Engineer: The binder covers a patch where aromatic side chains and a loop lie between charged helices on the chi subunit of DNA polymerase III, from Pseudomonadota.

The target sequence is MCANASKVRLKQAPSVTRVDFYVIEKPTERQHDQLICRLAERAWRAGHRVHIRCENEDRASSIDDLLWRYSDTAFLPHAQQNSAAADSVPVIVGHGNQTPATADVLINLGPDVPDYFSRFERVMETTGVENQARTAARERYRYYQERGYSLDTHKIGAPNGR

The starting minibinder, 71 residues long, is MSRERIELYREASEKLEEIRRERGSDDRRVRRVRRMKEGVMEKARREGLNSPAFSLEDERYAELLREVLEE

Modelled complex:
């Protein structure tokens, strides 16, 4: 019986956070929320643990509920960070600056860049719908850019454009 | 939730999306899962729960999803 399965990862390469901005042209709030859910799903399907950081508890509750409803075919295991199920699911929904226990991917829905962002291999940013949210997103982009992080911008969604 | 359960949910979600893509939203398996999810959310609302997350640990979901994977 051969048991020589190599899972050793090289520890010498420092982890440098990669930042991706995801943008929908002229989004509605619903389209923006759906994008969040699909980003979490994509990261989960890729084998990652995901932390979705919302601005406040009401937003976290809304996203937590939507993760259940956004797709007839998705069965994404998730929980709010302060719930008893949080330690046993791959996707966590939290708010404020509460540091997650472990995760590989941060989806940031707050207005600022959280102090702990560099613990993640990847930060996924969205621009939001309202002018205030879009202005805050541009400031977060500048924050990463001024500090030399890798930044990519992705146009997401294929609205029914005829 | 165990790793085995999480992997089951990942596999089932992939299969269901494939079924929906190939057979449409009216496929019996997709409708069955949609109806189950609607029932879980209704139960959570009726009981005053703020999230159906604990329902994902229910063995009934695992059993249904295993059936979908076998079909």
């Amino acid at each position: 019986m051969c048991a020589n399965a190599s899972k050793v990862r090289l520890k010498q390469a420092p982890s440098v956070t990669r930042v991706d901005f995801y943008v929908i042209e002229k989004p509605t709030e619903r389209q923006h929320d759906q994008l969040i859910c699909r980003l979490a799903e994509r990261a989960w399907r890729a084998g990652h643990r995901v932390h979705i950081r919302c601005e406040n508890e009401d937003r976290a509750s809304s996203i937590d509920d939507l993760l259940w409803r956004y797709s007839d075919t998705a069965f994404l295991p998730h929980a709010q960070q302060n719930s008893a199920a949080a330690d046993s699911v791959p996707v966590i929904v939290g708010h404020g600056n509460q540091t997650p226990a472990t995760a590989d991917v941060l989806i940031n829905l707050g207005p600022d860049v959280p102090d702990y962002f560099s613990r993640f291999e990847r930060v996924m940013e969205t621009t939001g719908v309202e002018n205030q949210a879009r202005t805050a997103a541009r400031e977060r982009y500048r924050y990463y850019q001024e500090r030399g992080y890798s930044l990519d911008t992705h146009k997401i969604g294929a609205p029914n454009g005829r | 939730m165990s790793r085995e359960r999480i992997e089951l949910y990942r596999e089932a979600s992939e299969k269901l999306e494939e079924i929906r893509r190939e057979r449409g939203s009216d496929d019996r398996r997709v409708r069955r899962v949609r109806r189950m999810k609607e029932g879980v959310m209704e139960k959570a609302r009726r009981e005053g729960l703020n999230s159906p997350a604990f329902s994902l640990e229910d063995e009934r979901y695992a059993e249904l999803l295993r059936e979908v994977l076998e079909e």

How do they meet?

Analyst: Every structure and outcome here is computed, and none is measured. The target offers W44 and R45 on one helix, W68 and R69 on another, and a loop carrying D72, T73, A74, F75 and P77. The binder's first helix lies along W44, R45 and the loop, while its second runs from the loop to W68 and R69.

Engineer: In the binder's first helix, Y9 rests against the target's W44 and F75. What does Y9→W do?

Analyst: Predicted binding is about level, so the starting design stays. Tryptophan keeps F75 and reaches W68 and P77, but gives up W44. The larger ring probably just trades one contact for others.

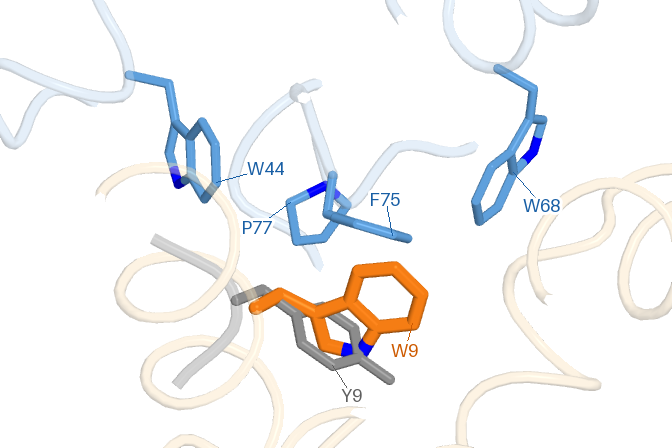
Y9→W, with the old side chain gray, the new one orange, and target residues W44, W68, F75 and P77 blue. The close-ups each come from a single predicted structure, whose polar contacts are dashed; the text goes by what most predictions agree on, which may be fewer bonds.

Engineer: One mutant combines V40→F, S51→N and F54→W. V40, in the second helix, touches target W68, loop residue S51 has no lasting partner, and F54, in the third helix, meets target A84 and A85.

Analyst: That is a large predicted gain, and it becomes the best design so far. The binder shifts its position. F40 lies against target F75, N51 hydrogen-bonds to D65 and touches W68, and W54 has no consistent contact. Binder R20 also gains a salt bridge to target D72. Aromatic packing and the new polar pairings may both help, but no single mutation can take the credit.

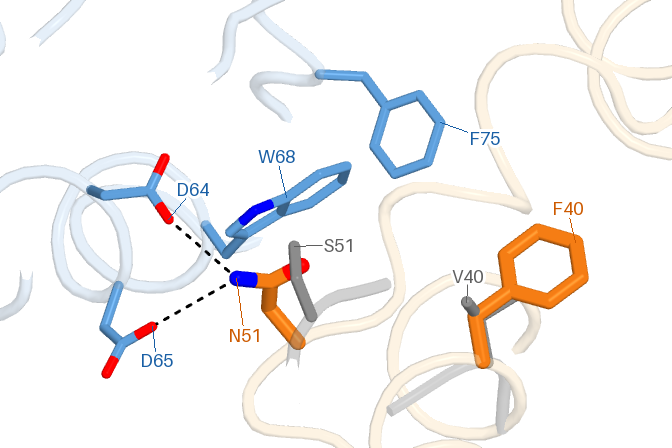
S51→N and V40→F near target D65, W68 and F75, with the old binder laid onto the new pose.

Engineer: On that design, what about K37→H? This second-helix lysine hydrogen-bonds to the target backbone at W68, S71 and A74, and leans on D72 and F75.

Analyst: The prediction hardly moves, and lysine stays. Histidine bonds to the backbone of D72 and sits against T73, A74 and F75, apparently an even exchange in this setting.

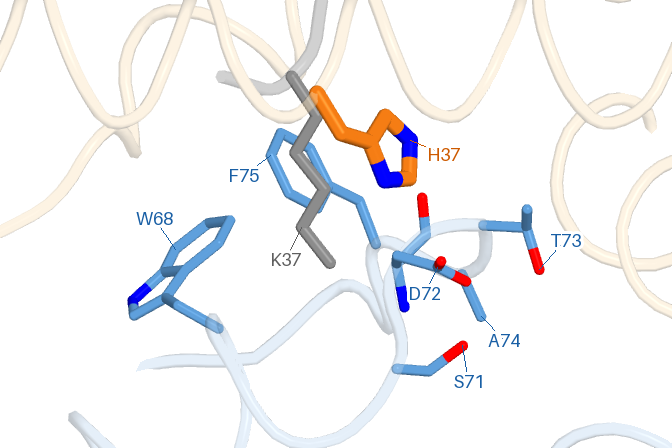
K37→H beside target W68 and residues S71 through F75.

Engineer: And N51→E, where the asparagine meets target D65 and W68?

Analyst: A predicted loss. Glutamate leaves both partners and only grazes target S83. Its negative charge plausibly sits poorly near D65, where a neutral amide can donate a hydrogen bond.

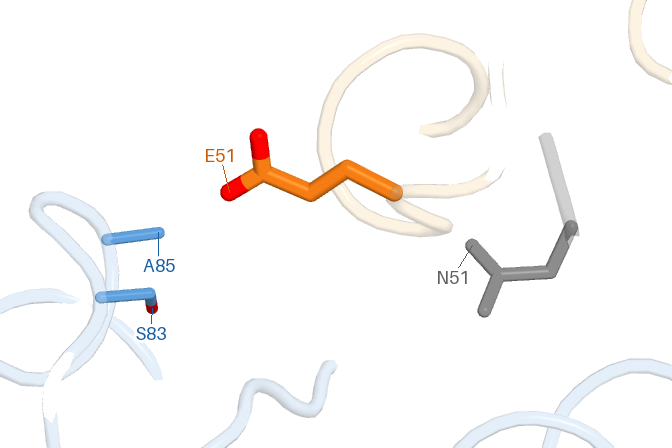
N51→E with target S83 and A85, the old binder overlaid on the new pose.

Engineer: Y9→F removes the hydroxyl from the ring that touches target W44 and F75. Does that matter?

Analyst: There is no real predicted change, so tyrosine is kept. Phenylalanine holds both contacts and adds P77, which suggests that the hydroxyl contributes little.

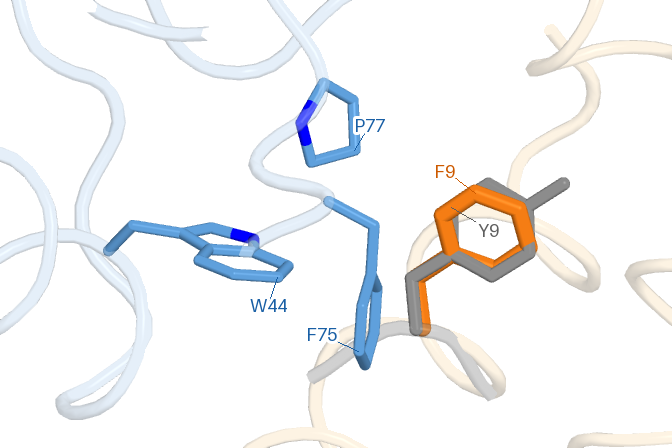
Y9→F among target W44, F75 and P77.

Engineer: Take K37→Y, N51→Y and S55→I together. K37 has its bonds to the target backbone, N51 meets D65 and W68, and S55, in the third helix, skims W68 and F75.

Analyst: Together they give a predicted loss. I55 settles against W68 and F75, but Y37 keeps only the W68 backbone bond, and Y51 touches W68 without bonding to D65. The lost hydrogen bonds may outweigh the added packing, though the mutations cannot be judged separately.

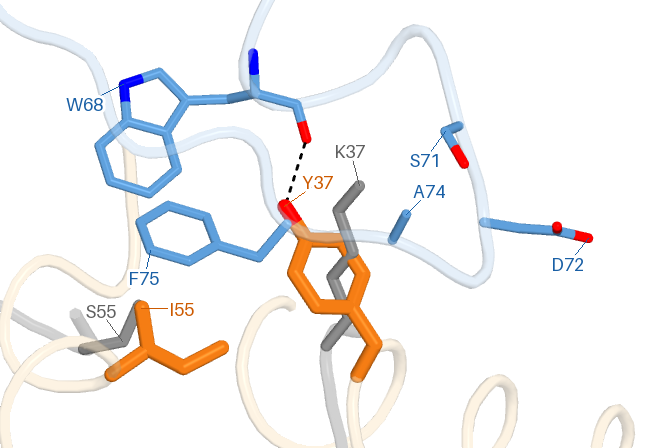
K37→Y and S55→I with target W68, S71, D72, A74 and F75.

Engineer: How about V33→Y, M41→N and Y61→F? In the second helix, V33 touches target T73, and M41 covers W68 and R69. Y61, in the fourth, meets F75.

Analyst: The prediction is a loss. Y33 lies against T73 and F75 and bonds to the backbone of A74 and F75, and F61 keeps F75, but N41 only brushes W68. Replacing methionine's long nonpolar chain with a short amide could be the cost, although this mutant does not isolate it.

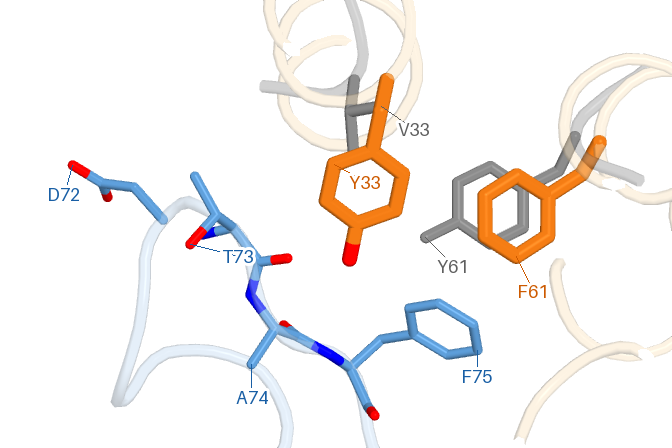
V33→Y and Y61→F by target D72, T73, A74 and F75.

Engineer: Another mutant carries R20→E, V33→A and A53→R. R20, in the first helix, pairs with target D72 and hydrogen-bonds to T73. V33 also meets T73, and A53, in the third helix, just reaches W68.

Analyst: It comes out as a predicted loss. R53 forms a salt bridge with target D64, rests on W68 and bonds to the H78 backbone, but E20 and A33 make only faint contact with the loop. A weaker hold there, with an acid now near D72, probably outweighs what R53 adds.

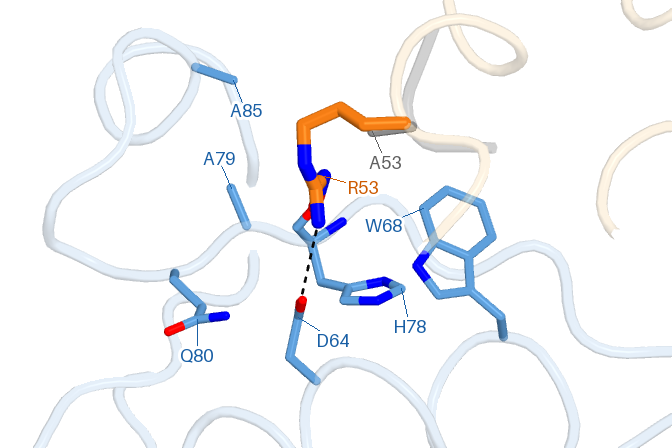
A53→R with target residues including D64, W68 and H78.

Engineer: Binder loop residue N50 hydrogen-bonds through its backbone to target R69. What follows from N50→A?

Analyst: Neither gain nor loss is predicted, and N50 stays. Alanine lightly touches D65 and R69, so the asparagine seems to matter little.

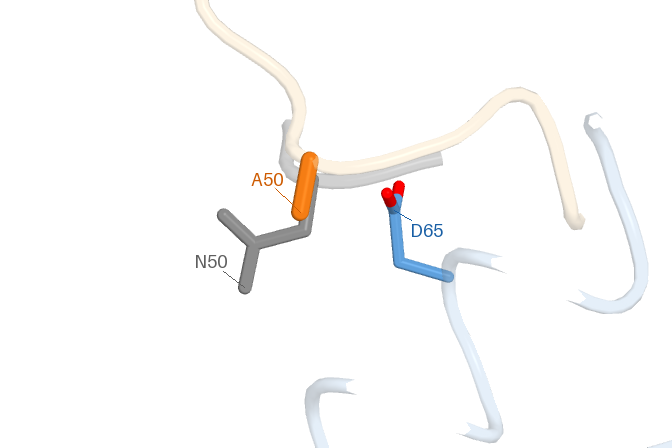
N50→A near target D65.

Engineer: S13, in the first helix, touches target W44 and hydrogen-bonds to R45. What does S13→Y give?

Analyst: A predicted gain, making this the best design so far. Tyrosine spans W44, A74 and F75 and bonds to the F75 backbone. Binder I6 now reaches W44 too, and E14 replaces E17 in a salt bridge with target R45. The ring likely fills space between the target's helix and loop that serine leaves empty.

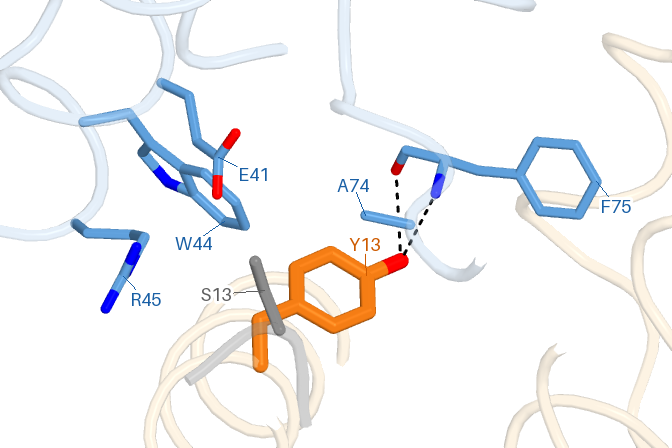
S13→Y amid target E41, W44, R45, A74 and F75.

Engineer: With Y13 in place, consider L56→G. This third-helix leucine nestles against target W68, F75 and P77.

Analyst: That brings a predicted loss. Glycine makes no lasting contact, binder Y13 lets go of F75, and I6 leaves W44. Removing the side chain probably empties a hydrophobic site and may loosen the helix.

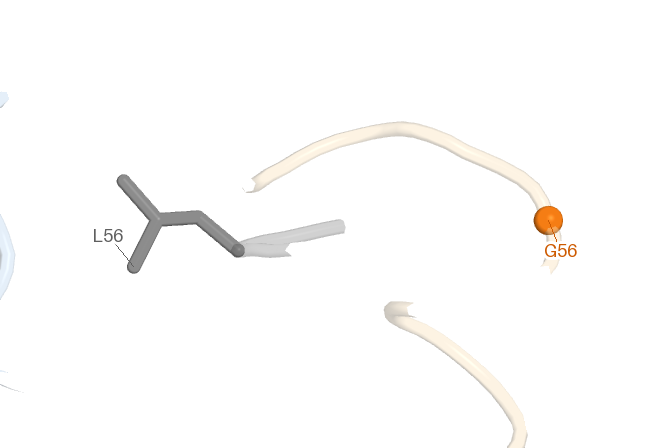
L56→G, with the old binder superimposed on the new pose.

Engineer: What about N51→S? In this design the asparagine rests on target W68.

Analyst: A loss is predicted. Serine still touches W68, so the local contacts do not explain it. Binder Y13 moves from target F75 toward E41 and R45, and I6 loses W44, hinting at an indirect effect on how the binder sits.

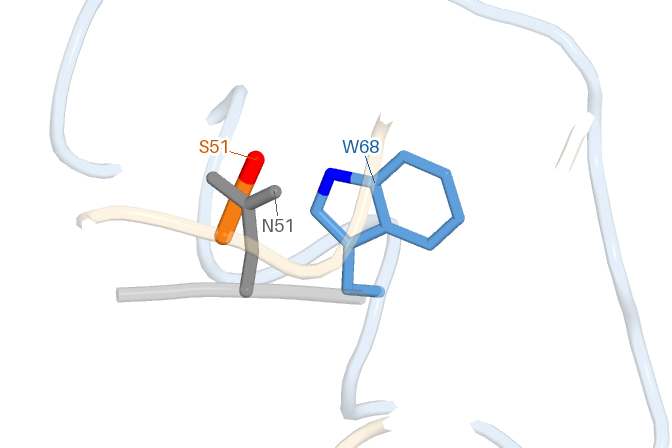
N51→S next to target W68.

Engineer: I6→V shortens a first-helix side chain that touches target W44 and P90.

Analyst: The result is a predicted loss. Valine retains P90 but misses W44, so isoleucine's extra carbon seems to provide the reach to span them.

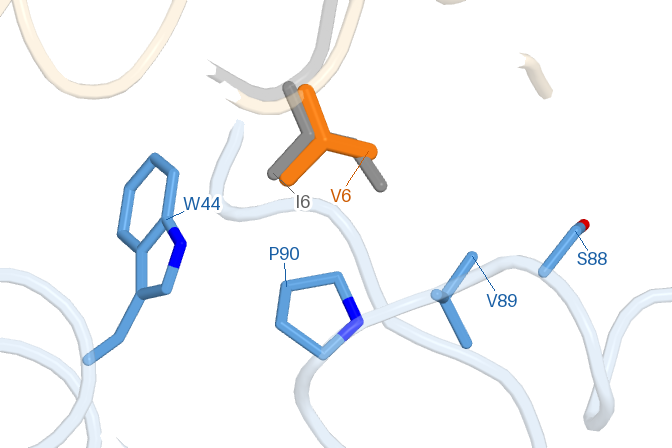
I6→V with target W44, S88, V89 and P90.

Engineer: L16, on the same helix, only grazes target T73. How does L16→F fare?

Analyst: It shows a large predicted loss. Phenylalanine presses against T73 and A74, while binder Y13 loses its bond to the F75 backbone, I6 loses W44, and L56 loses F75. The added bulk may displace more useful contacts.

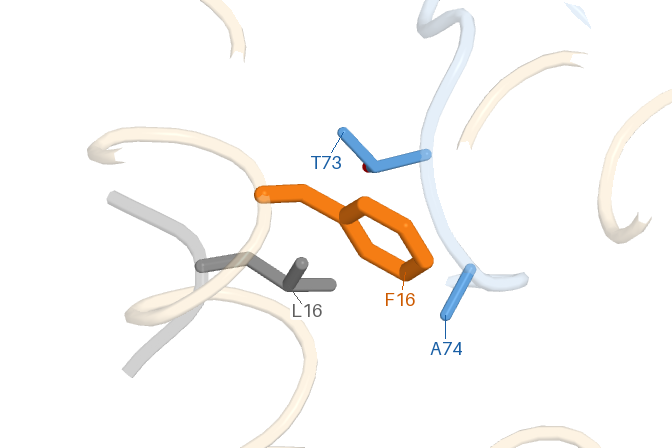
L16→F beside target T73 and A74.

Engineer: And L56→Y, at the leucine lying against target W68, F75 and P77?

Analyst: This mutant is a predicted loss. Tyrosine keeps those partners and adds hydrogen bonding to H78, yet binder Y13 comes off F75 and I6 off W44, as with glycine. Leucine's size may be what lets the first helix sit well.

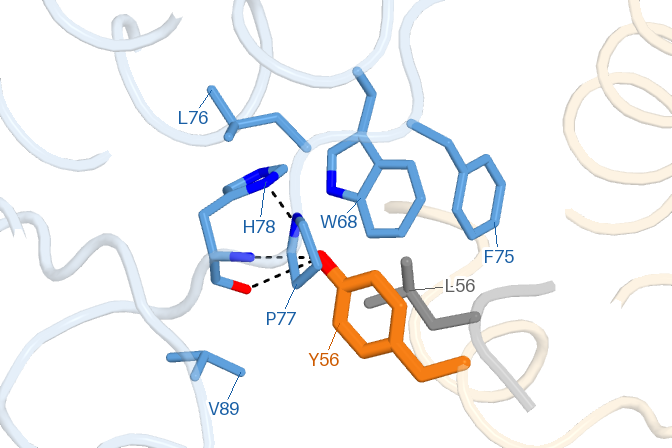
L56→Y among target residues including W68, F75, P77 and H78.

Engineer: L16→I keeps the size of the residue skimming target T73 but moves its branch point. What happens?

Analyst: The predicted loss is large. Isoleucine touches F75, while binder I6, E17 and K37 lose their packing against W44, R45 and F75, respectively. Both replacements disturb other contacts, so leucine's shape probably helps position its neighbors.

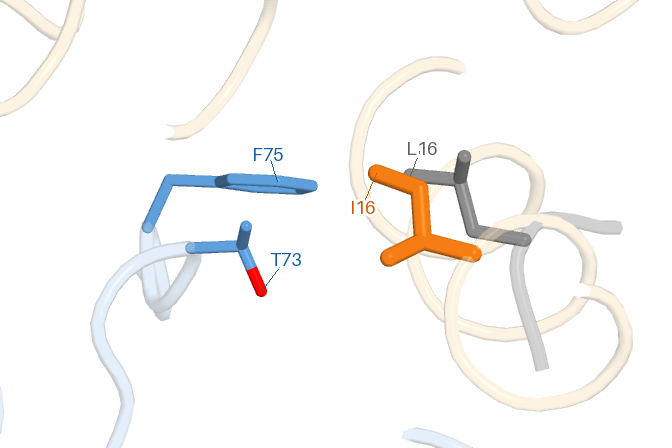
L16→I near target T73 and F75.

Engineer: What does K37→H do in the design with Y13? Here lysine bonds to the target backbone at W68, S71 and A74, and lies along T73, A74 and F75.

Analyst: It yields a predicted gain and is kept. Histidine again bonds to the D72 backbone and touches T73, A74 and F75. Binder Y13 now reaches T73 as well, although Y9 loses W44, L56 loses F75, and the E14 salt bridge goes. Since the same mutation is neutral alongside S13, histidine and tyrosine may fit the loop cooperatively.

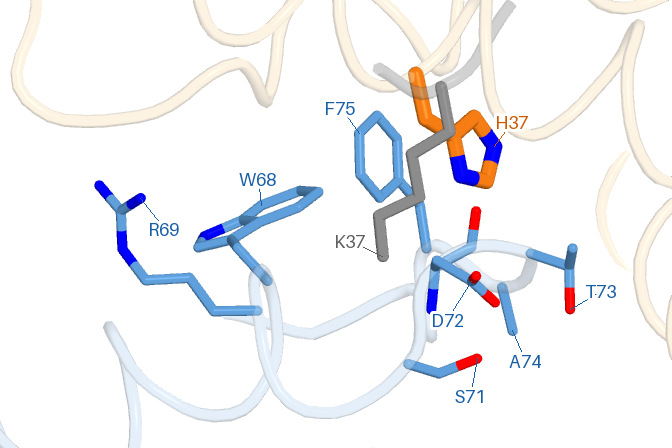
K37→H with target W68, R69 and residues S71 through F75.

Engineer: Which design is best overall?

Analyst: The one carrying S13→Y, K37→H, V40→F, S51→N and F54→W. It is a large predicted gain over the start, with a confidently modelled interface.

Its sequence is MSRERIELYREAYEKLEEIRRERGSDDRRVRRVRRMHEGFMEKARREGLNNPAWSLEDERYAELLREVLEE

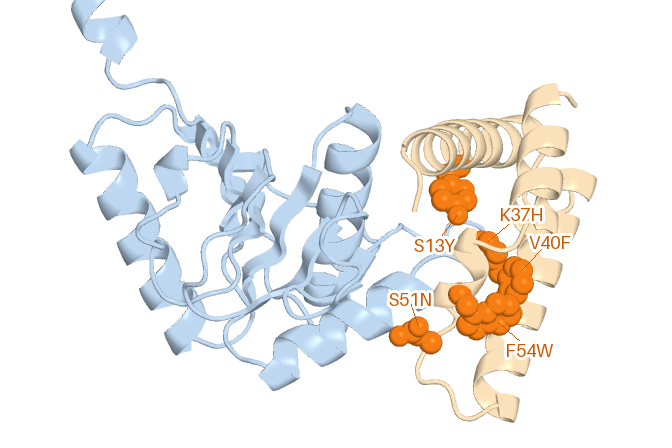
The whole final complex, with the target pale blue, the binder pale orange, and side chains that differ from the start as orange spheres.

Engineer: So what does this target want from a binder?

Analyst: The predictions favor rings gathered around target F75, together with hydrogen bonds to the backbone of its loop. That means tyrosine at binder position 13 and, alongside it, histidine at 37. F40 joins them, though its gain is shared with other mutations. Position 9 accepts any of the aromatics tried.

Around that center, they favor closely fitted aliphatic side chains: I6 across target W44 and P90, L56 against W68 and P77, and L16, despite its scant contact. Asparagine is preferred at 51, beside W68. At the edge, binder R20 and R34 pair with target D72, and M41 covers R69 and F75, though none of these is tested alone.

The predictions disfavor shortening I6, putting glutamate or serine at 51, and changing the size or shape of either leucine. They also argue against adding contacts for their own sake, since a new contact tends to accompany a predicted loss when binder Y13 gives up its bond to target F75 and I6 slips off W44.